The target is an anti-sigma factor antagonist from Acidobacteriota, possibly a single domain of it.

Target sequence: MLVEFENQGDVCVLRLHGRFATGRDSSYLRAKTDELKSSGSCKVLADFSQVDYIDSTGIGFLIAIYTSILRNPRGRFVLANLNRRVREVLELTRLANVMPIYPSVESAFEALRETQASKQAS

Starting antibody Fv, with the heavy and light chains each numbered sequentially: VH: EVKLEESGGGLVQAGGSMKLSCVASGFTFSNHLMNWVRQSPEKGLEWVAEILSKQLFYATHYAESVKGRFSISRDDSRSTVYLQMNNLRAEDTGIYYCTRNEIEGGKLNIYWGQGTSVTVSS VL: DIVLTQSPASLAVSPGQRATISCRPSESLSSDGRSLINWFQQKPGQPPKLLIYAASRLASGVPARFTGSGSGTDFSLNIHPMEEDDIAMYFCQQISRYPLTFGGGTKLEIK

This is the structural model for those sequences.
Amino acid sequence: MLVEFENQGDVCVLRLHGRFATGRDSSYLRAKTDELKSSGSCKVLADFSQVDYIDSTGIGFLIAIYTSILRNPRGRFVLANLNRRVREVLELTRLANVMPIYPSVESAFEALRETQASKQAS
Amino acid sequence: EVKLEESGGGLVQAGGSMKLSCVASGFTFSNHLMNWVRQSPEKGLEWVAEILSKQLFYATHYAESVKGRFSISRDDSRSTVYLQMNNLRAEDTGIYYCTRNEIEGGKLNIYWGQGTSVTVSS
Amino acid sequence: DIVLTQSPASLAVSPGQRATISCRPSESLSSDGRSLINWFQQKPGQPPKLLIYAASRLASGVPARFTGSGSGTDFSLNIHPMEEDDIAMYFCQQISRYPLTFGGGTKLEIK
Repeated sequence: MLVEFENQGDVCVLRLHGRFATGRDSSYLRAKTDELKSSGSCKVLADFSQVDYIDSTGIGFLIAIYTSILRNPRGRFVLANLNRRVREVLELTRLANVMPIYPSVESAFEALRETQASKQAS
Repeated sequence: EVKLEESGGGLVQAGGSMKLSCVASGFTFSNHLMNWVRQSPEKGLEWVAEILSKQLFYATHYAESVKGRFSISRDDSRSTVYLQMNNLRAEDTGIYYCTRNEIEGGKLNIYWGQGTSVTVSS
Repeated sequence: DIVLTQSPASLAVSPGQRATISCRPSESLSSDGRSLINWFQQKPGQPPKLLIYAASRLASGVPARFTGSGSGTDFSLNIHPMEEDDIAMYFCQQISRYPLTFGGGTKLEIK
């Protein structure tokens, strides 16, 4: 289980690796959440291309990031490259309603640049 | 063992109001979707309302047939979900179930209560 | 609203044989593979019980003789081999779009 941060412009990209499973990674994931919070990033893109599986530990990590980022009204948290199994879990829990999912990192970047235009409709 | 117990049903006159409660017990709190679903011989199973977790700001959704008349809410400290029903109609008659979604080991489980009966008389 | 049409309304199947129940949404649920169809079993005097979620995922504690399949506008629940304990009403539900909707149900009997 690895979480790597990569800044690309004003976007913090989270490169996620391995299984987000209960017990093995919870303290590590808490430390990574705290690191992101202290960085002050408000646009975050989570790349799931190397993630096969998610459970309650991984869900808790995503929620912690989401709530931290969305304290800022300009905060944005988007997900990319989910396999079908992981996407199903996020849809079944309704996290997909508040964490937009894109097929690729490129499309997620485009959506982050276009977010201001889509917000006019609300 | 997770248990859901609905209460507050009974006989009510059309145009009246009623509040249902559903108490959850026997399970540790995690990412919880809570729903109300009703069942009648005429309409079968009918989804009524959904409320999301605190982390998702208790977002709510309603069936069109009850929107504006019913209100779902929850009290996590009491492990209870409520359904306030106003301006009741004959077509609201049925057995009302609460349900709770759980993700355990990457799999969905949906817990159902035994239901509480609501009869709306003209 | 997405209407789920179940067929047949009633089905009688001999023990050991295959029972197949259809669920047809009025609109395609997903072109990107997000077919969030649940299947429930309900015995008399009991609440529904989850059998299948996400069209084909087996719920915890459910026997492998229950299988779900399908996509788009055509979903099915398959029971093989049929057992006497499987006498019940069966309902499909879609949770892909609000409002969430159920099928009208299928009564399964032993013949």

All structures here are computed models of binder and target, and the binding outcomes are predictions, not measurements.

The first trial makes the light-chain substitution L100N in CDR-L3, where Leu100 only grazes target Arg94. Introducing it raises the predicted affinity. Asn100 forms a hydrogen bond to Arg94, and light Tyr98 now packs against the same arginine. An amide probably suits the charged guanidinium group better than a hydrocarbon side chain does. This variant becomes the reference, the best design so far, on which further substitutions are made.

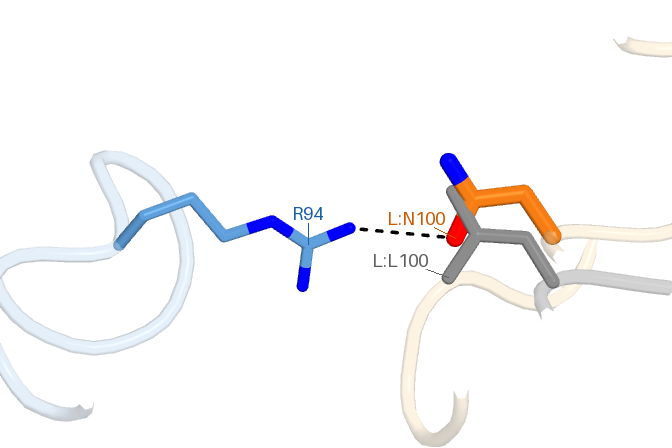
Light L100N beside target Arg94, with the old side chain in gray, the new one in orange and the target in blue. The close-ups each come from a single predicted structure, whose polar contacts are dashed; the description keeps to bonds found in a majority of the models.

The second trial makes light D32Y in CDR-L1, where Asp32 has only marginal contact with target Arg87 in the reference. The variant's predicted affinity decreases. Tyr32 finds no stable partner, and heavy Gly105 and Gly106 lose their backbone hydrogen bonds to target Tyr53. A small acid may fit near Arg87 better than a bulky neutral ring, and Asp32 is kept.

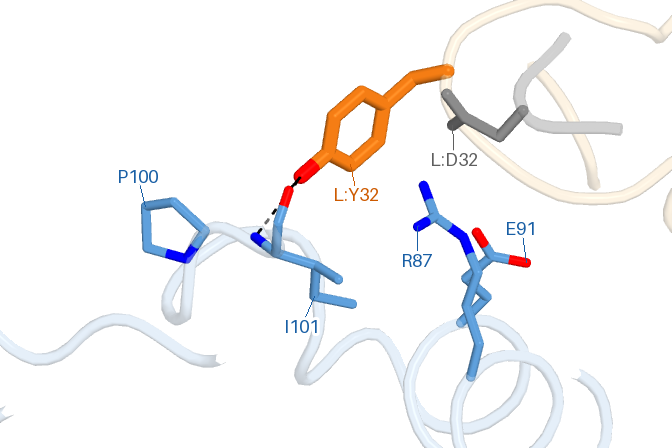
Light D32Y with target Arg87, Glu91, Pro100 and Ile101.

The third trial pairs light R57H with light N100Y. Arg57, in CDR-L2, forms a salt bridge with target Glu88 while lying near the like charge of target Arg84, and Asn100 hydrogen-bonds to target Arg94. The pair is predicted to underperform the reference and is dropped. The variant cannot be placed confidently on the target, so its contacts are unknown. A mostly neutral histidine could weaken the salt bridge, and tyrosine could crowd Arg94.

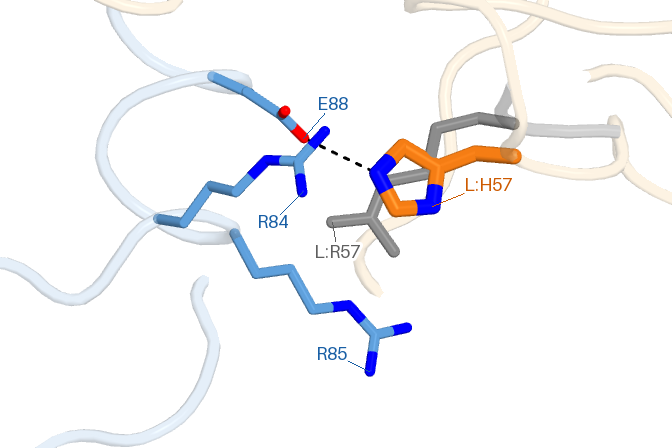
Light R57H with target Arg84, Arg85 and Glu88.

The fourth trial combines heavy Q55E in CDR-H2 with heavy N101W in CDR-H3. Gln55 rests against target Ile63, and Asn101 brushes target Leu92. Introducing both raises the predicted affinity, and both enter the reference. Glu55 still rests on Ile63, and Trp101, despite its size, still only brushes Leu92. These contacts do not explain the gain, and neither substitution can be credited alone.

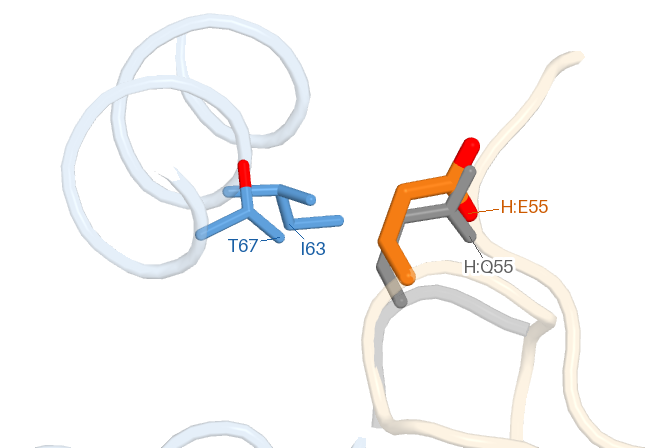
Heavy Q55E with target Ile63 and Thr67.

The fifth trial joins heavy G105D to light D32Y. Gly105, in CDR-H3, makes a backbone hydrogen bond to target Tyr53, and in the current reference Asp32 forms a salt bridge with target Arg87. The variant's predicted affinity falls, so the reference stands. Asp105 barely reaches Tyr53, and Tyr32 has no lasting contact. Heavy Asn31 and Ile103 also lose their packing on target Ile59, and Asn31 leaves target Ile63. The missing salt bridge is a plausible cause, since D32Y is also unfavorable alone.

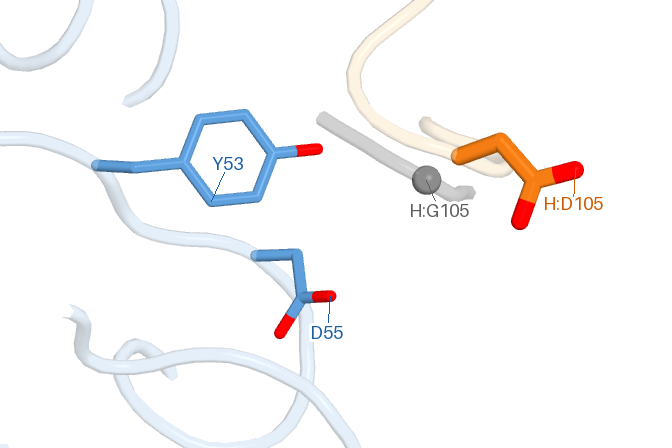
Heavy G105D with target Tyr53 and Asp55.

The sixth trial makes heavy N31Y and light R34W. Asn31, in CDR-H1, lies against target Ile59 and Ile63. Arg34, in CDR-L1, touches target Glu91 and Arg87, forming a salt bridge with the first but sharing the charge of the second. The pair is predicted to outperform the reference and is carried forward. Tyr31 covers both isoleucines, extends to target Thr93 and Leu95, and hydrogen-bonds to the Thr93 backbone, whereas Trp34 makes no persistent contact. The gain may come from the ring filling a hydrophobic patch, from relief of repulsion near Arg87, or from both.

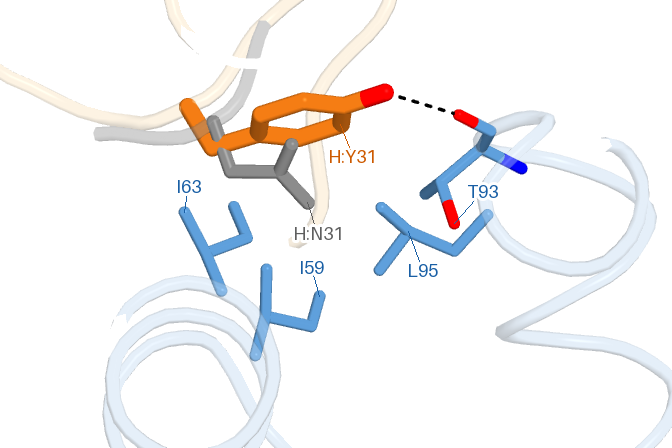
Heavy N31Y with target Ile59, Ile63, Thr93 and Leu95.

The seventh trial introduces heavy L108F and light A54M. Leu108, in CDR-H3, packs against target Leu92, and Ala54, in CDR-L2, against target Glu88. Together they sharply lower the predicted affinity and are discarded. Phe108 stays on Leu92, and Met54 touches both Glu88 and Leu92. Heavy Trp101 gains packing on target Arg94 as heavy Glu50 loses it, light Ile95 leaves Leu92, and heavy Gly106 loses its bond to target Tyr53. The added bulk around Leu92 probably displaces neighbors that already fit.

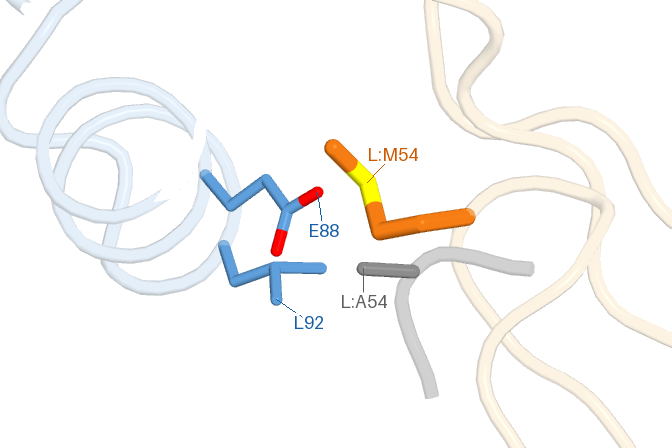
Light A54M with target Glu88 and Leu92.

The eighth trial combines heavy G105N with light R57K. Gly105 bonds through its backbone to target Tyr53, and Arg57 pairs with target Glu88. The variant's predicted affinity decreases greatly, and the reference is unchanged. Asn105 keeps the backbone bond and Lys57 keeps the salt bridge, so the contacts leave the loss unexplained.

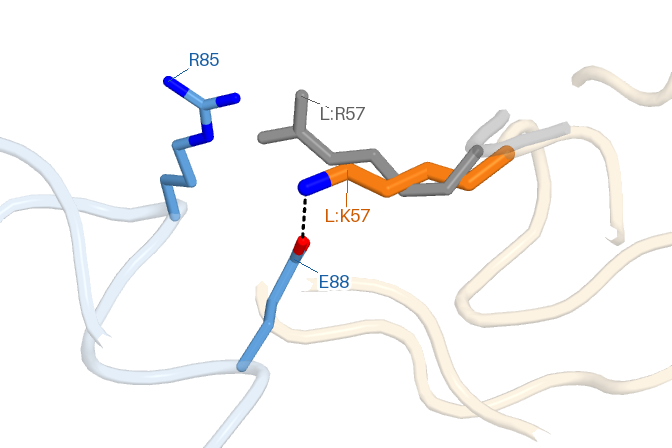
Light R57K with target Arg85 and Glu88.

The ninth trial tests heavy G105D alone, again replacing the glycine that bonds to target Tyr53. The variant is predicted to roughly match the reference, which keeps Gly105. Asp105 preserves the hydrogen bond, presumably because a backbone interaction needs no particular side chain. This tolerance points toward light D32Y and R57K as the costly partners in the fifth and eighth trials, although the fifth uses an earlier reference and asparagine need not behave like aspartate.

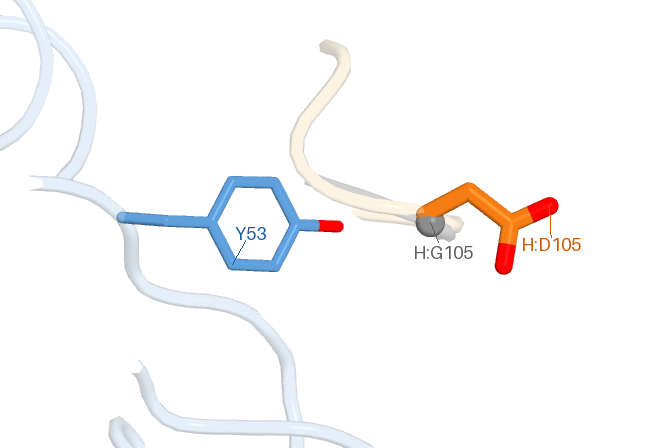
Heavy G105D with target Tyr53.

The tenth trial makes light L36N and light N100E. Leu36, in CDR-L1, sits against target Glu91 and Leu92, and Asn100 bonds to target Arg94. Introducing the pair lowers the predicted affinity by a wide margin, and neither is kept. No reliable binding geometry emerges. Asparagine may give up useful nonpolar packing, and glutamate may fit poorly beside an arginine already paired with heavy Glu50.

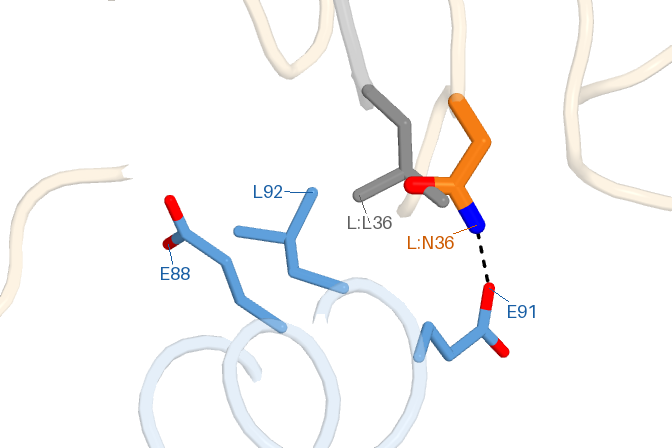
Light L36N with target Glu88, Glu91 and Leu92.

The eleventh trial couples heavy Y58G with the reversion light N100L. Tyr58, in CDR-H2, has no consistent target contact, while Asn100 holds its hydrogen bond to target Arg94. The variant's predicted affinity decreases, and it is set aside. Gly58 likewise has no steady partner, and Leu100 only grazes Arg94. Packing is also lost between heavy Glu50 and Arg94, heavy Phe57 and target Leu70, and light Leu36 and target Leu92. A cost from losing the hydrogen bond agrees with the first trial, though glycine may also loosen CDR-H2.

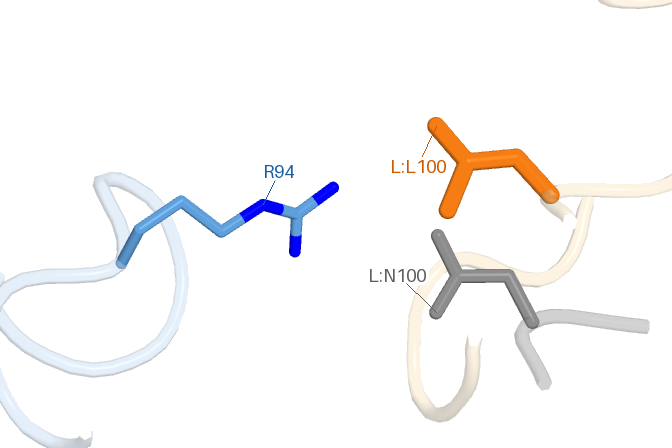
Light N100L with target Arg94.

The twelfth trial makes heavy Y31R and heavy L52W. Tyr31 spans target Ile59, Ile63, Thr93 and Leu95, and Leu52, in CDR-H2, lies against target Arg94. The pair is predicted to fall far short of the reference and is dropped. The modeled complex is too uncertain to assign contacts. A charged arginine probably suits the hydrophobic patch poorly, and tryptophan may be too large for the space beside Arg94.

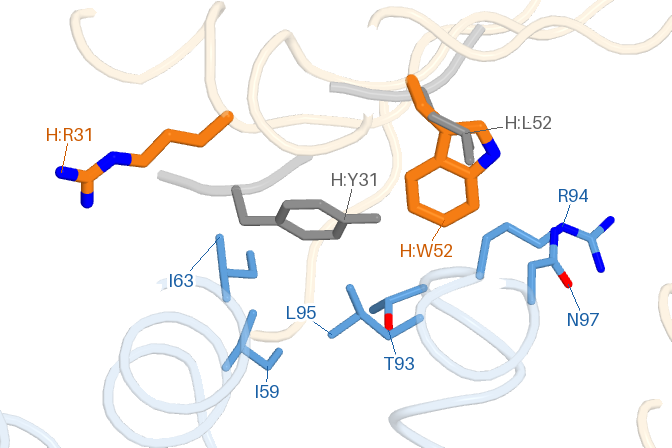
Heavy Y31R and L52W, with the variant laid onto the earlier design's pose, near target Ile59, Ile63, Thr93, Arg94, Leu95 and Asn97.

The thirteenth trial combines light D32N and light N100L, at the residues that form a salt bridge with target Arg87 and a hydrogen bond with target Arg94. Introducing them lowers the predicted affinity, so the reference stands. Each new side chain makes only glancing contact with its arginine. Heavy Glu50 also loses its packing on Arg94, and light Tyr98 its hydrogen bond to target Asn97. Weaker polar pairing is the likely reason, but the reversion alone could account for the result.

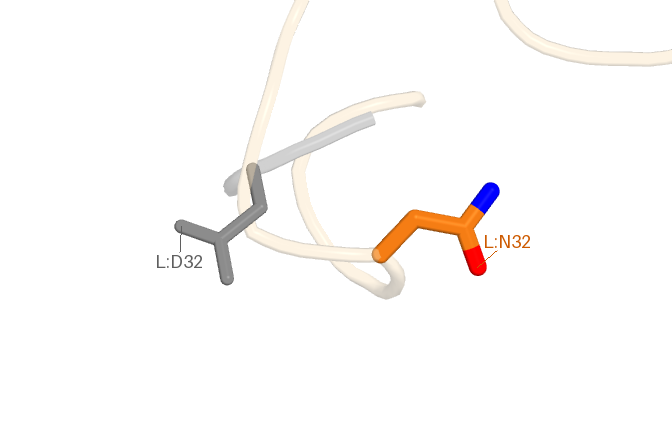
Light D32N, with the old binder laid onto the new pose and no target residue close enough to be drawn.

The fourteenth trial makes heavy L52A alone, replacing the leucine that lies against target Arg94. The variant's predicted affinity drops steeply, and Leu52 is retained. Ala52 has no stable contact with the target. Its methyl group is probably too short to reach, which suggests that Arg94 needs nonpolar packing as well as polar partners.

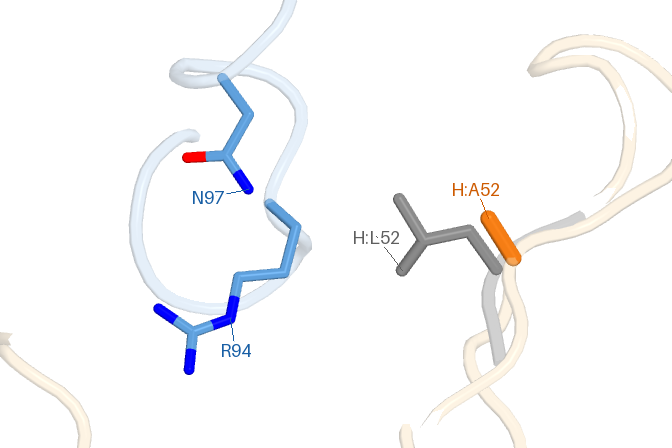
Heavy L52A with target Arg94 and Asn97.

The fifteenth trial pairs light N38Y with light Y98F. Asn38, in CDR-L1, just touches target Leu92. Tyr98, in CDR-L3, packs against target Arg94 and hydrogen-bonds to both it and target Asn97. The pair is predicted to underperform the reference by a large margin and is not kept. The variant has no dependable placement on the target. Phenylalanine lacks the hydroxyl that probably makes those bonds, and a tyrosine at light position 38 may crowd Leu92, but the effects cannot be separated.

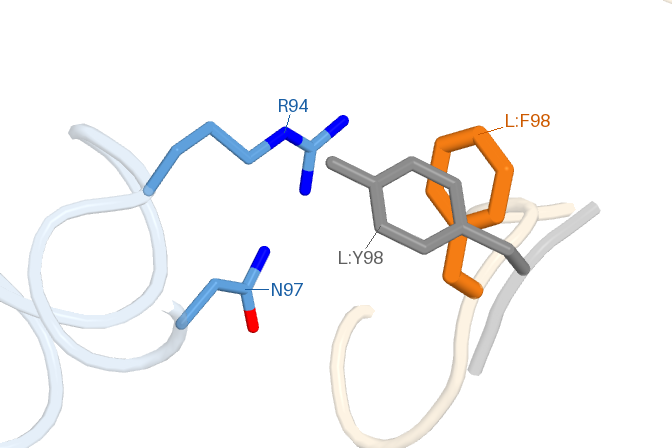
Light Y98F with target Arg94 and Asn97.

The sixteenth trial makes heavy F57V in CDR-H2, where Phe57 rests on target Leu70. Introducing it leaves the predicted affinity about the same, and the reference keeps Phe57. Val57 makes no sustained contact, so the packing on Leu70 appears to contribute little.

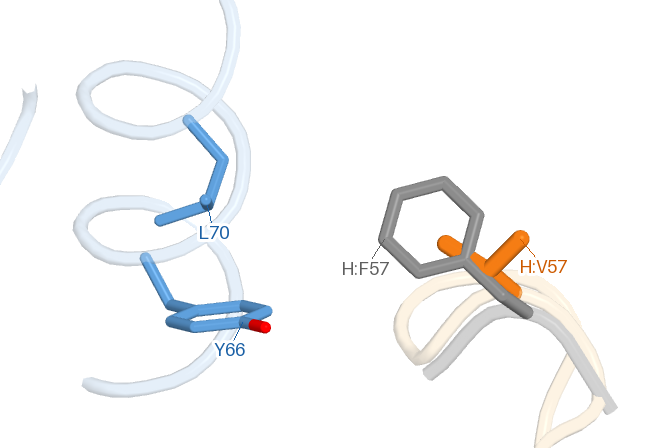
Heavy F57V with target Tyr66 and Leu70.

The seventeenth trial combines heavy Y31L with light S35Q. Tyr31 covers target Ile59, Ile63, Thr93 and Leu95 and bonds to the Thr93 backbone, while Ser35, in CDR-L1, has no regular target contact. The variant's predicted affinity decreases greatly, and it is discarded. Leu31 keeps only the isoleucines, and Gln35 gains no partner. Heavy Phe57 replaces heavy Leu56 on target Tyr66, and heavy Ile103 picks up target Leu92. Meanwhile, heavy Glu50 loses its packing on target Arg94, and light Asp32 its salt bridge to target Arg87. Leucine's shorter reach and lack of a hydroxyl are the likelier cause, though S35Q may contribute.

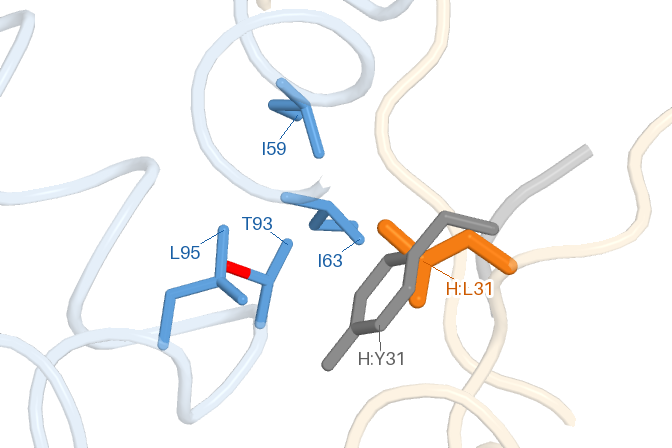
Heavy Y31L with target Ile59, Ile63, Thr93 and Leu95.

The best design overall is the reference from the sixth trial, carrying heavy N31Y, Q55E and N101W with light R34W and L100N. It is predicted to bind far better than the starting design, and its interface is modeled with moderate confidence.

Final sequence: VH: EVKLEESGGGLVQAGGSMKLSCVASGFTFSYHLMNWVRQSPEKGLEWVAEILSKELFYATHYAESVKGRFSISRDDSRSTVYLQMNNLRAEDTGIYYCTRWEIEGGKLNIYWGQGTSVTVSS VL: DIVLTQSPASLAVSPGQRATISCRPSESLSSDGWSLINWFQQKPGQPPKLLIYAASRLASGVPARFTGSGSGTDFSLNIHPMEEDDIAMYFCQQISRYPNTFGGGTKLEIK

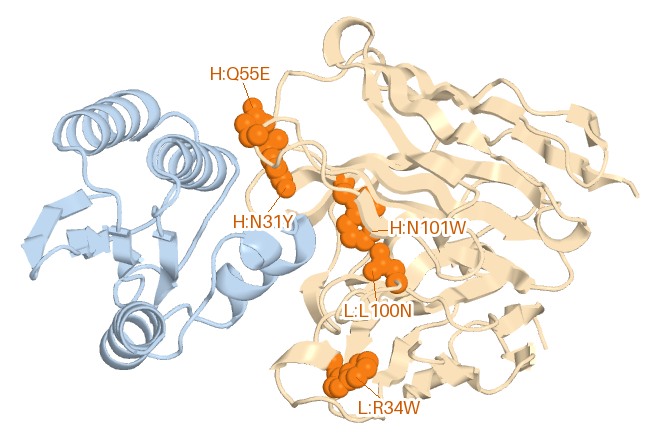
The whole final complex, with the target in pale blue, the binder in pale orange and the side chains that differ from the start as orange spheres.

The predictions favor a binder that surrounds target Arg94 with both polar and nonpolar groups: an acid at heavy 50, an amide at light 100, a tyrosine at light 98 and a leucine at heavy 52. Single substitutions support light Asn100 and heavy Leu52 most directly. On the patch formed by target Ile59, Ile63, Thr93 and Leu95, paired substitutions favor a tyrosine at heavy 31, which offers both a broad ring and a hydroxyl. Along the neighboring helix, the favored charges are complementary, with light Asp32 facing target Arg87 and light Arg57 facing target Glu88. Compact nonpolar residues at heavy 108, light 36 and light 54 cover target Glu88, Glu91 and Leu92.

Heavy 57 tolerates valine and heavy 105 tolerates aspartate, with no predicted gain. The predictions argue against shortening heavy Leu52 to alanine or replacing light Asp32 with tyrosine. Less directly, they also argue against adding bulk at heavy 108 and light 54 together, exchanging heavy Tyr31 or light Arg57, and disturbing the hydrogen bonds around target Arg94.